User: The target is a DUF3253 domain-containing protein from Alphaproteobacteria, possibly just one domain of it, and the binder is an antibody Fv, numbered sequentially along each chain.
Target: MNDDTVDNTILSLVEASGAGKSISPAEAAQALDAENWRSRLSAVKQGAVRLAQAGRVEILRKGKPVGPADFKGVYRITLKT
Starting design: VH: EVQLVESGGGLVKPGGSLKLSCTASGFTEDPAGESWVRQTPEKRLEWVAFIYGESGNKYYPDTVKGRFTISRDNAENTLYLQMSSLKSEDTAIYYCARTFYLRFEYWGLGTTLTVSS VL: DIQMTQSPSSLSASLGGRVTITCKASQDVSKFVAWYQHKPGKGPRLLIHYASRLAPGIPSRFSGSGSGRDYSFSISNLEPEDVATYYCLQSRDGFSFGAGTKLELK

A model of the two together, with the target as the first chain:
Amino acid sequence: MNDDTVDNTILSLVEASGAGKSISPAEAAQALDAENWRSRLSAVKQGAVRLAQAGRVEILRKGKPVGPADFKGVYRITLKT
Amino acid sequence: EVQLVESGGGLVKPGGSLKLSCTASGFTEDPAGESWVRQTPEKRLEWVAFIYGESGNKYYPDTVKGRFTISRDNAENTLYLQMSSLKSEDTAIYYCARTFYLRFEYWGLGTTLTVSS
Amino acid sequence: DIQMTQSPSSLSASLGGRVTITCKASQDVSKFVAWYQHKPGKGPRLLIHYASRLAPGIPSRFSGSGSGRDYSFSISNLEPEDVATYYCLQSRDGFSFGAGTKLELK
């Protein structure tokens, strides 16, 4: 699974979720690999970080944007407009 | 108004080469990717090249792999398709297209390549 | 490669009517399906993305649905400007188009 596939899957899912909405890492991982989605969670996190650094998404924790560097725990991904 | 304009099509003999260009204007955001898609005389649409904007990685279907090269000049906002070892099966209208979210959101008007003896 | 089998290859329908076009994917495409309108002398026009979302500026008489391998596209209240060829696209793994459906008016 290459980085381009991961990043563009995340982007397309956040766009499809609609304005003001977010997706979970599990949703993105399941779109990449429905049967073995848990194995894709690390790749999804790395993709979310790349996209946040590129200004394309925001990473949310408890509904608030966080920086893409070294965050831990539950997060969601939303489109940056 | 956004616009994509292809150029460089023409008549080429089998085995020949040709380079297509696509110039973009009016876009305010960089695309996630850029591509070439062709329409055959049978009216089938076939993707033939894709380049991701961030990574620069290039992808091709097996039908053109090794013969076609996609490239981009960011300073000129121009996409290219270098085609070599052309076959009659490559006869088509070639469109450039831009992708923001895993689909082709914007397309040019097309430029025609005819490969014939 | 993922193949998209589009049906029917052609349609003839009356103004104000409704038509439905289908695409069946050879594998699950997770709603990464778009629908395009193509008229001679022009580039294709995006109508529907992510199986059911209208592209910007597209009237609501165009619609799409589906999941997994099975996808449908419909036009209601047909207008003369809808005379065109329509294509589905999967973008789950590479890019594959359906063979197209030519729509004509009676």
How does it sit?

Reply: All structures and binding effects here are computed, not measured. The Fv lies against a mostly helical surface. In CDR-H2, heavy Tyr52 rests on target Asp4 and Asn8, while heavy Ser55, Asn57 and Tyr59 hydrogen-bond to that aspartate. In CDR-H3, heavy Tyr101 and Leu102 cover target Asn8, Leu11, Ser12 and Glu15, and heavy Arg103 forms a salt bridge with the glutamate. Light Phe32 and Tyr50 flank target Leu13.

User: How would light serine 30 to alanine change the interaction with the target?

Reply: It is predicted to strengthen it greatly, and becomes the baseline. Either side chain only grazes target Ala31 from CDR-L1, and heavy Tyr101 loses touch with target Leu79. A methyl group may suit a nonpolar neighbour better than a hydroxyl does, but the contacts don't explain so large a gain.

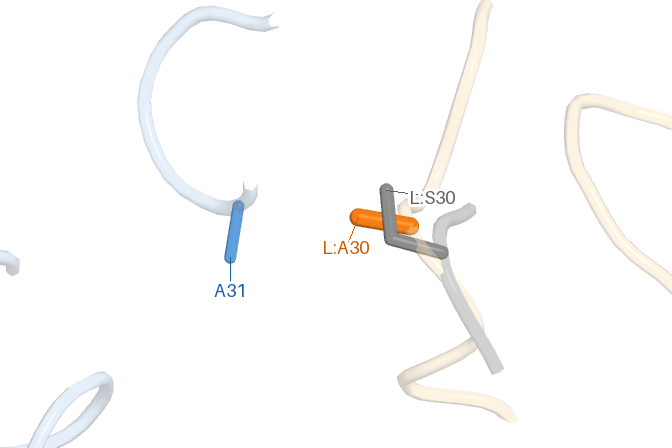
Light serine 30 to alanine beside target Ala31, with the old side chain gray, the new one orange and target residues blue. Throughout, dashed lines are the polar contacts of just the one model drawn; the text counts only contacts that most of the models share.

User: Does the binder bind better with heavy tyrosine 52 to arginine and heavy serine 55 to arginine?

Reply: No, much worse by prediction. The ring against target Asp4 and Asn8 and the hydroxyl bonded to Asp4 are both removed, and no reliable placement emerges. Positive charge near an aspartate is evidently not enough, though neither substitution can be blamed alone.

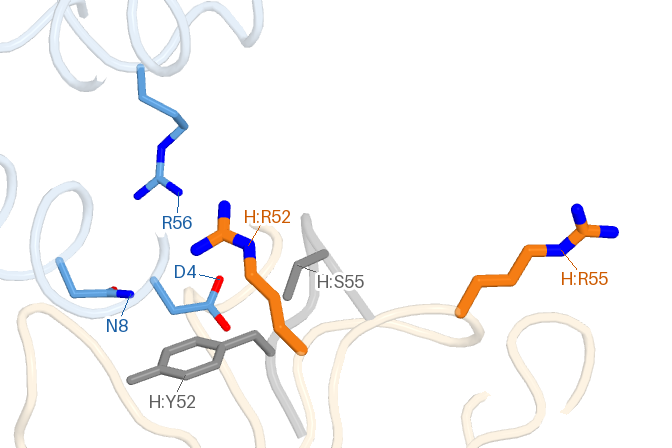
Heavy tyrosine 52 and serine 55 to arginine, overlaid on the earlier pose, with target Asp4, Asn8 and Arg56.

User: Statement: light arginine 92 to lysine would impair recognition of the target. True?

Reply: Not true; predicted recognition improves, and the lysine is kept. The CDR-L3 arginine hydrogen-bonds to the backbone of target Ala31 and Leu32, whereas lysine just brushes them. Heavy Tyr59 also eases off target Asp4, and light Phe32 off target Ser12. Those bonds seem dispensable, but the losses don't account for a gain.

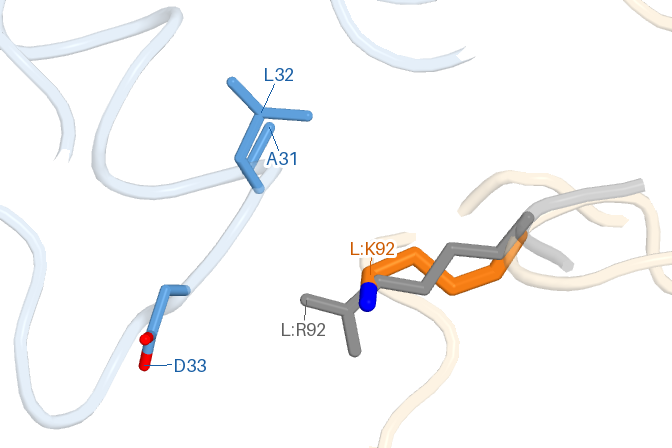
Light arginine 92 to lysine, with target Ala31, Leu32 and Asp33.

User: Suppose heavy leucine 102 to proline were present. Would this be a poorer binder?

Reply: Yes, a far poorer one is expected. Leucine lies against target Asn8 and Ser12, with a backbone hydrogen bond to Ser12. Proline keeps only Asn8, and heavy Tyr101 loses Ser12 as well. New bonds elsewhere, including heavy Tyr52 to target Asn8, don't compensate. Proline's rigid ring probably disturbs the loop's hold on Ser12.

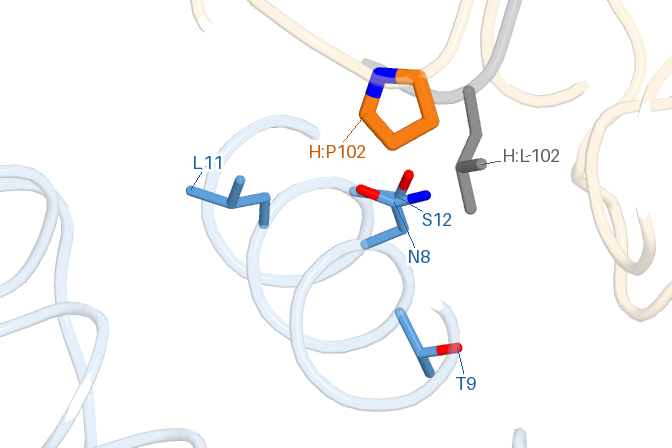
Heavy leucine 102 to proline, with target Asn8, Thr9, Leu11 and Ser12.

User: Quick question: does heavy tyrosine 52 to leucine make it bind better?

Reply: No, modelled binding drops sharply. With the ring gone from target Asp4 and Asn8, the complex has no dependable arrangement. This substitution stands alone, so it suggests that the site needs tyrosine's flat shape or polar tip, beyond mere hydrophobic bulk.

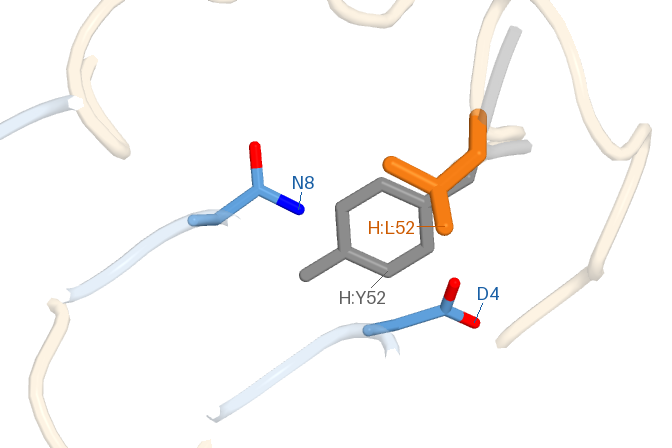
Heavy tyrosine 52 to leucine, overlaid on the earlier pose, with target Asp4 and Asn8.

User: What would light tyrosine 50 to tryptophan do to the interaction?

Reply: It would weaken it greatly, according to the prediction. The CDR-L2 tyrosine sits against nonpolar target Leu13 and Ala16, while the tryptophan variant cannot be placed with confidence. Both are aromatic, so the particular size and shape of the ring may matter.

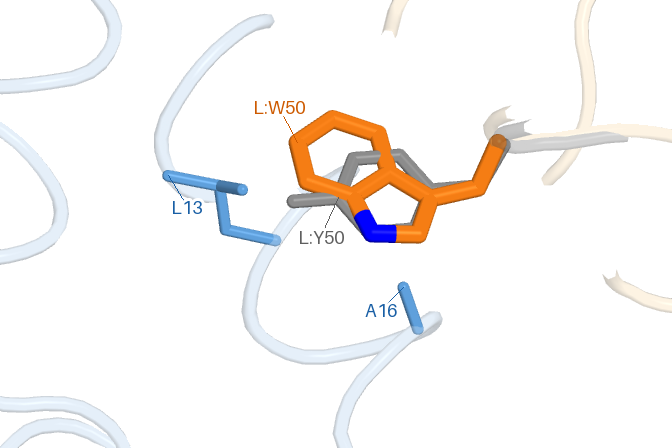
Light tyrosine 50 to tryptophan, overlaid on the earlier pose, with target Leu13 and Ala16.

User: Is binding better with heavy tyrosine 52 to arginine and heavy leucine 102 to asparagine?

Reply: No, it is computed to be much worse. Heavy Arg52 makes salt bridges with target Asp4 and Asp7 but gives up Asn8. Heavy Asn102 touches target Ser12 without leucine's backbone bond or Asn8 contact, and heavy Tyr101 leaves target Ser12 and Glu15. New polar links, including some to target Arg56, apparently cannot replace that close fit.

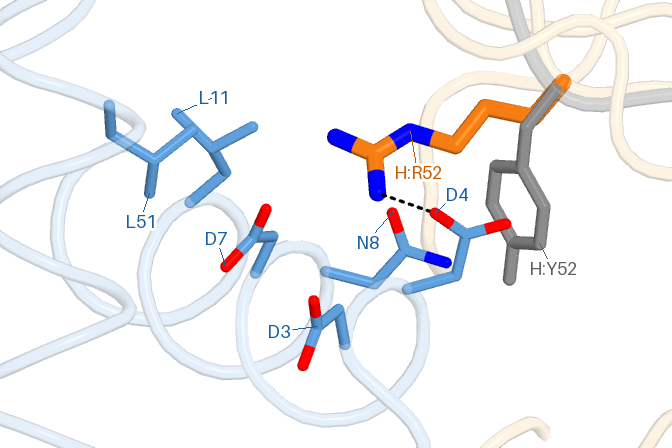
Heavy tyrosine 52 to arginine, with nearby target residues including Asp4, Asp7 and Asn8.

User: Heavy leucine 102 to serine would impair recognition. True?

Reply: True, predicted recognition is impaired. Serine trades leucine's contacts with target Asn8 and Ser12 for a hydrogen bond to target Glu15. Heavy Arg103 loses its salt bridge to that glutamate, and the heavy Asp30 and Pro31 backbones reach target Arg56. A small polar side chain seems unable to keep CDR-H3 seated as leucine does.

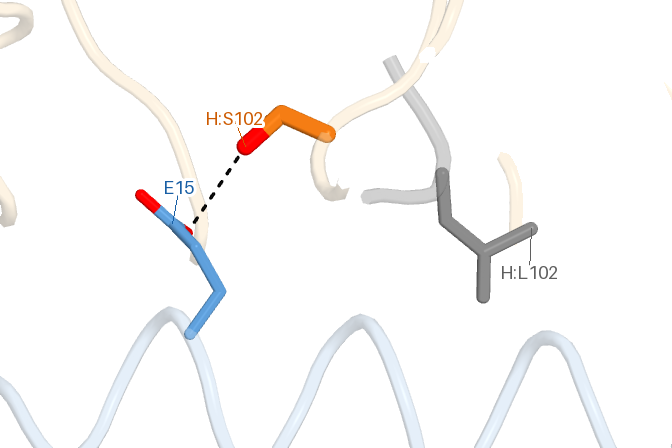
Heavy leucine 102 to serine near target Glu15, with the old binder overlaid on the new pose.

User: Suppose light arginine 53 to lysine were present. Would binding be poorer?

Reply: No, it is expected to be better, and this becomes the baseline. The CDR-L2 arginine hydrogen-bonds to the backbone of target Ala16, which lysine merely skims. As at light 92, the charge stays and an arginine's bonding proves unnecessary in the model. The contacts leave the improvement unexplained.

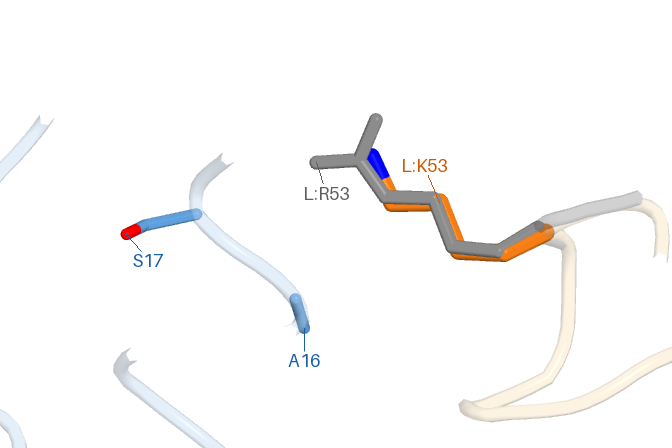
Light arginine 53 to lysine, with target Ala16 and Ser17.

User: Do heavy asparagine 57 to arginine and heavy tyrosine 101 to leucine raise binding?

Reply: No, predicted binding falls steeply. Heavy Arg57 turns a hydrogen bond with target Asp4 into a salt bridge, but heavy Ser55 loses its own bond there. Heavy Leu101 retains target Leu11 and Glu15 while losing Ser12, and heavy Leu102 no longer nestles against that serine. Heavy Glu54 gains a salt bridge to target Arg56. Either substitution could be responsible.

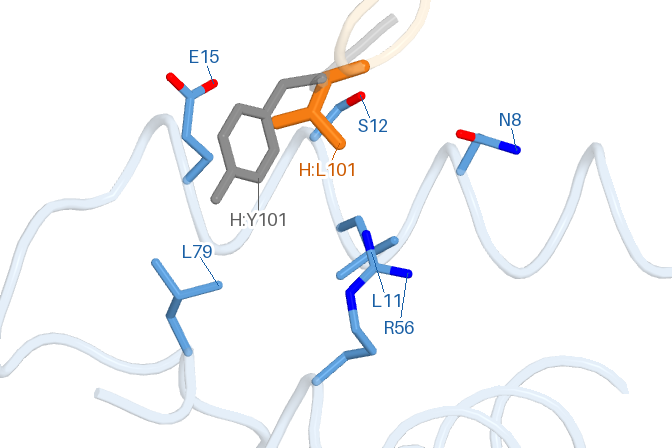
Heavy tyrosine 101 to leucine, with nearby target residues including Leu11, Ser12 and Glu15.

User: How would heavy tyrosine 52 to alanine with light phenylalanine 32 to tryptophan change the interaction?

Reply: The prediction is a far weaker one, with no trustworthy docking. Alanine removes the ring beside target Asp4 and Asn8, while tryptophan enlarges the CDR-L1 ring that meets target Thr9 and Leu13. Since replacing heavy Tyr52 alone is already costly, this round says little about the tryptophan.

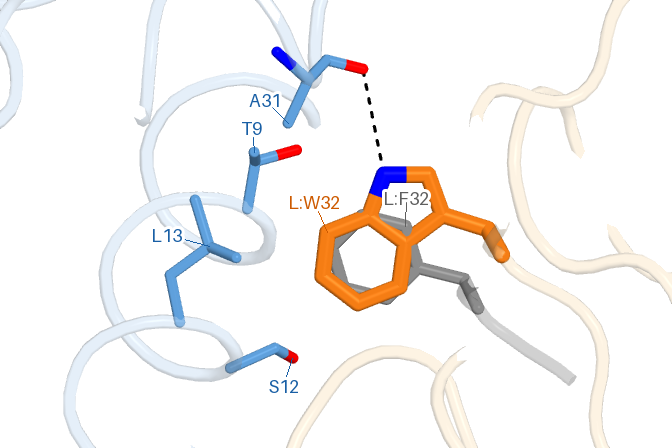
Light phenylalanine 32 to tryptophan, with target Thr9, Ser12, Leu13 and Ala31.

User: Does it bind better with heavy tyrosine 101 to asparagine?

Reply: No, much worse in the model, and its placement becomes uncertain. Tyrosine spans target Leu11, Ser12 and Glu15 and makes a backbone bond to Ser12. Asparagine is probably too short to cover that stretch of helix, which would also fit the leucine variant's lost contact.

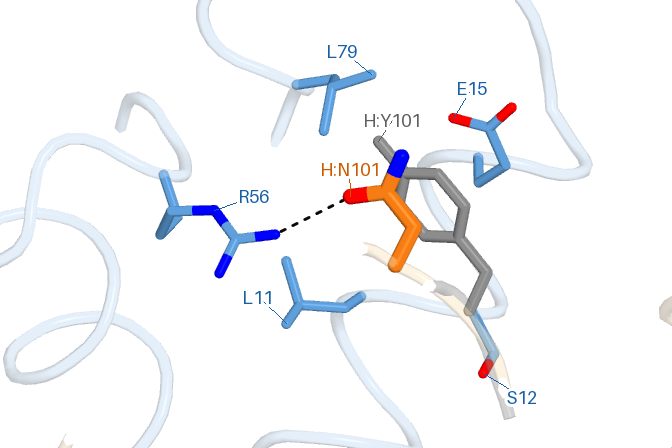
Heavy tyrosine 101 to asparagine, with nearby target residues including Leu11, Ser12 and Glu15.

User: Statement: heavy glutamate 54 to glycine with heavy phenylalanine 104 to methionine would impair recognition. True?

Reply: True, computed recognition declines. The CDR-H2 glutamate only grazes target Ala54, and glycine makes no lasting contact. Neither residue at heavy 104 engages the target consistently. Altered loop flexibility or internal support is possible, but the contacts reveal no cause.

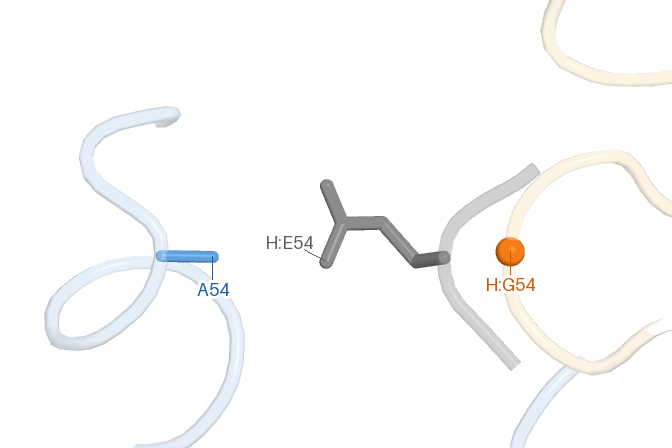
Heavy glutamate 54 to glycine, with target Ala54.

User: Suppose heavy glutamate 54 to arginine and light glycine 94 to leucine were present. Would it be a poorer binder?

Reply: No, a better one is predicted, and both enter the baseline. Heavy Arg54 replaces the faint touch on target Ala54 with a salt bridge to target Asp7, adding a complementary charge while heavy Tyr52 stays in place. Light 94, in CDR-L3, has no stable target contact either way. The bridge is a plausible explanation, but the two effects aren't separated.

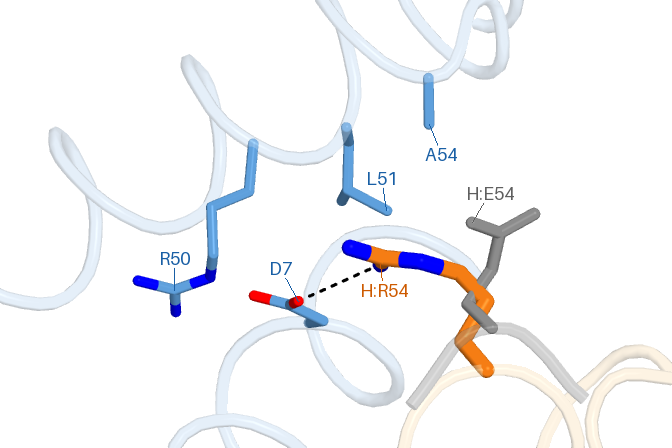
Heavy glutamate 54 to arginine, with target Asp7, Arg50, Leu51 and Ala54.

User: Quick question: do heavy tyrosine 52 to isoleucine and light tyrosine 50 to isoleucine improve binding?

Reply: No, expected binding is much worse, with no convincing bound arrangement. One ring leaves target Asp4 and Asn8, the other target Leu13 and Ala16. Branched side chains may reproduce those flat surfaces poorly, although each one's share is unknown.

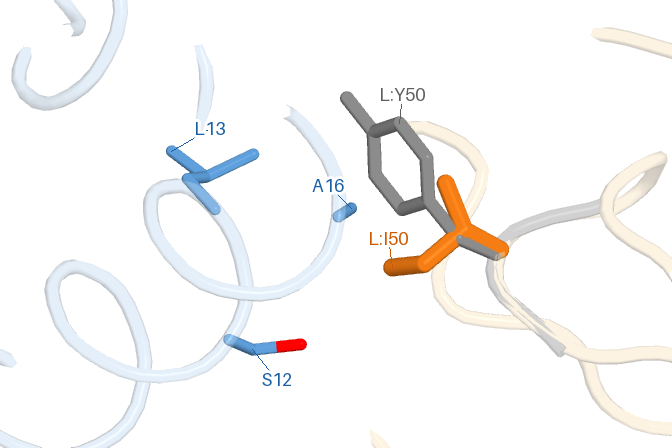
Light tyrosine 50 to isoleucine, with target Ser12, Leu13 and Ala16.

User: How would heavy leucine 102 to histidine with light lysine 92 to tryptophan affect the interaction?

Reply: They are predicted to weaken it severely, leaving its geometry unresolved. Rigid rings replace the leucine against target Asn8 and Ser12 and the lysine, which now rests on target Leu32. Either might fit badly, and the loss agrees with the other replacements of heavy Leu102.

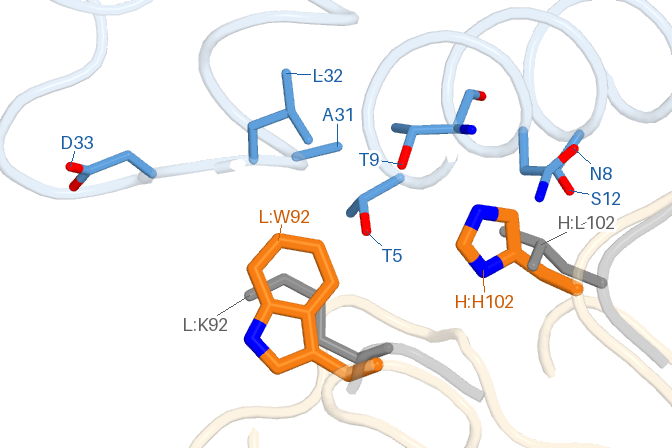
Heavy leucine 102 to histidine and light lysine 92 to tryptophan, with target residues including Asn8, Ser12 and Leu32.

User: Does it bind better with heavy serine 55 to proline?

Reply: No, far worse by prediction. Proline cannot supply serine's hydrogen bond to target Asp4, and neighbouring heavy Arg54 loses its salt bridge to target Asp7, perhaps because the loop changes shape. A new bond from light Lys53 to the backbone of target Ala16 doesn't make up for it.

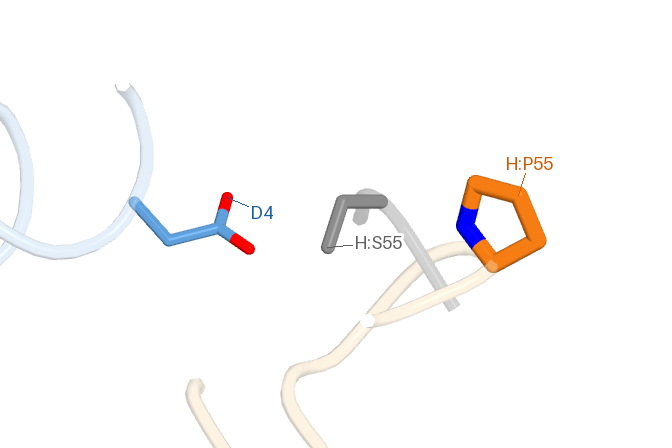
Heavy serine 55 to proline, with target Asp4.

User: Which design is best overall, and what does this target want?

Reply: The best carries heavy Arg54 and light Ala30, Lys53, Lys92 and Leu94. Its modelled interface is confident, and its predicted binding is far better than the starting design's.
Final design: VH: EVQLVESGGGLVKPGGSLKLSCTASGFTEDPAGESWVRQTPEKRLEWVAFIYGRSGNKYYPDTVKGRFTISRDNAENTLYLQMSSLKSEDTAIYYCARTFYLRFEYWGLGTTLTVSS VL: DIQMTQSPSSLSASLGGRVTITCKASQDVAKFVAWYQHKPGKGPRLLIHYASKLAPGIPSRFSGSGSGRDYSFSISNLEPEDVATYYCLQSKDLFSFGAGTKLELK

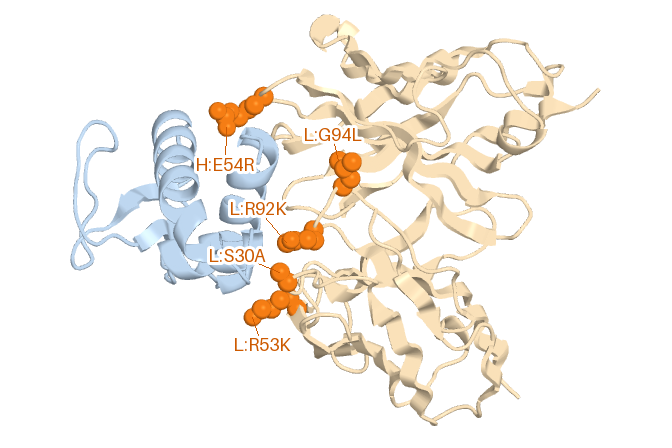
The whole final complex, with the target pale blue, the binder pale orange and side chains that differ from the start as orange spheres.

The predictions favor a close fit along the target helix running from Asp4 to Ala16. That means tyrosine at heavy 52 against target Asp4 and Asn8, tyrosine at heavy 101 and leucine at heavy 102 around target Ser12, and tyrosine at light 50 beside target Leu13. Light Phe32 shares that leucine, though it is never tested alone.

Around this core, they favor hydrogen-bond donors at heavy 55 and 57 for target Asp4, and arginines at heavy 54 and 103 for target Asp7 and Glu15. The evidence for heavy Arg54 is shared with light Leu94, and heavy Arg103 is never varied. At the edges they prefer alanine at light 30 and lysine over arginine at light 53 and 92, for reasons the contacts leave open.

They disfavor replacing the core tyrosines, even with a larger ring at light 50, and putting proline at heavy 55 or 102 or a polar residue at heavy 102. New salt bridges or hydrogen bonds do not rescue predicted binding when the hold on target Ser12 loosens.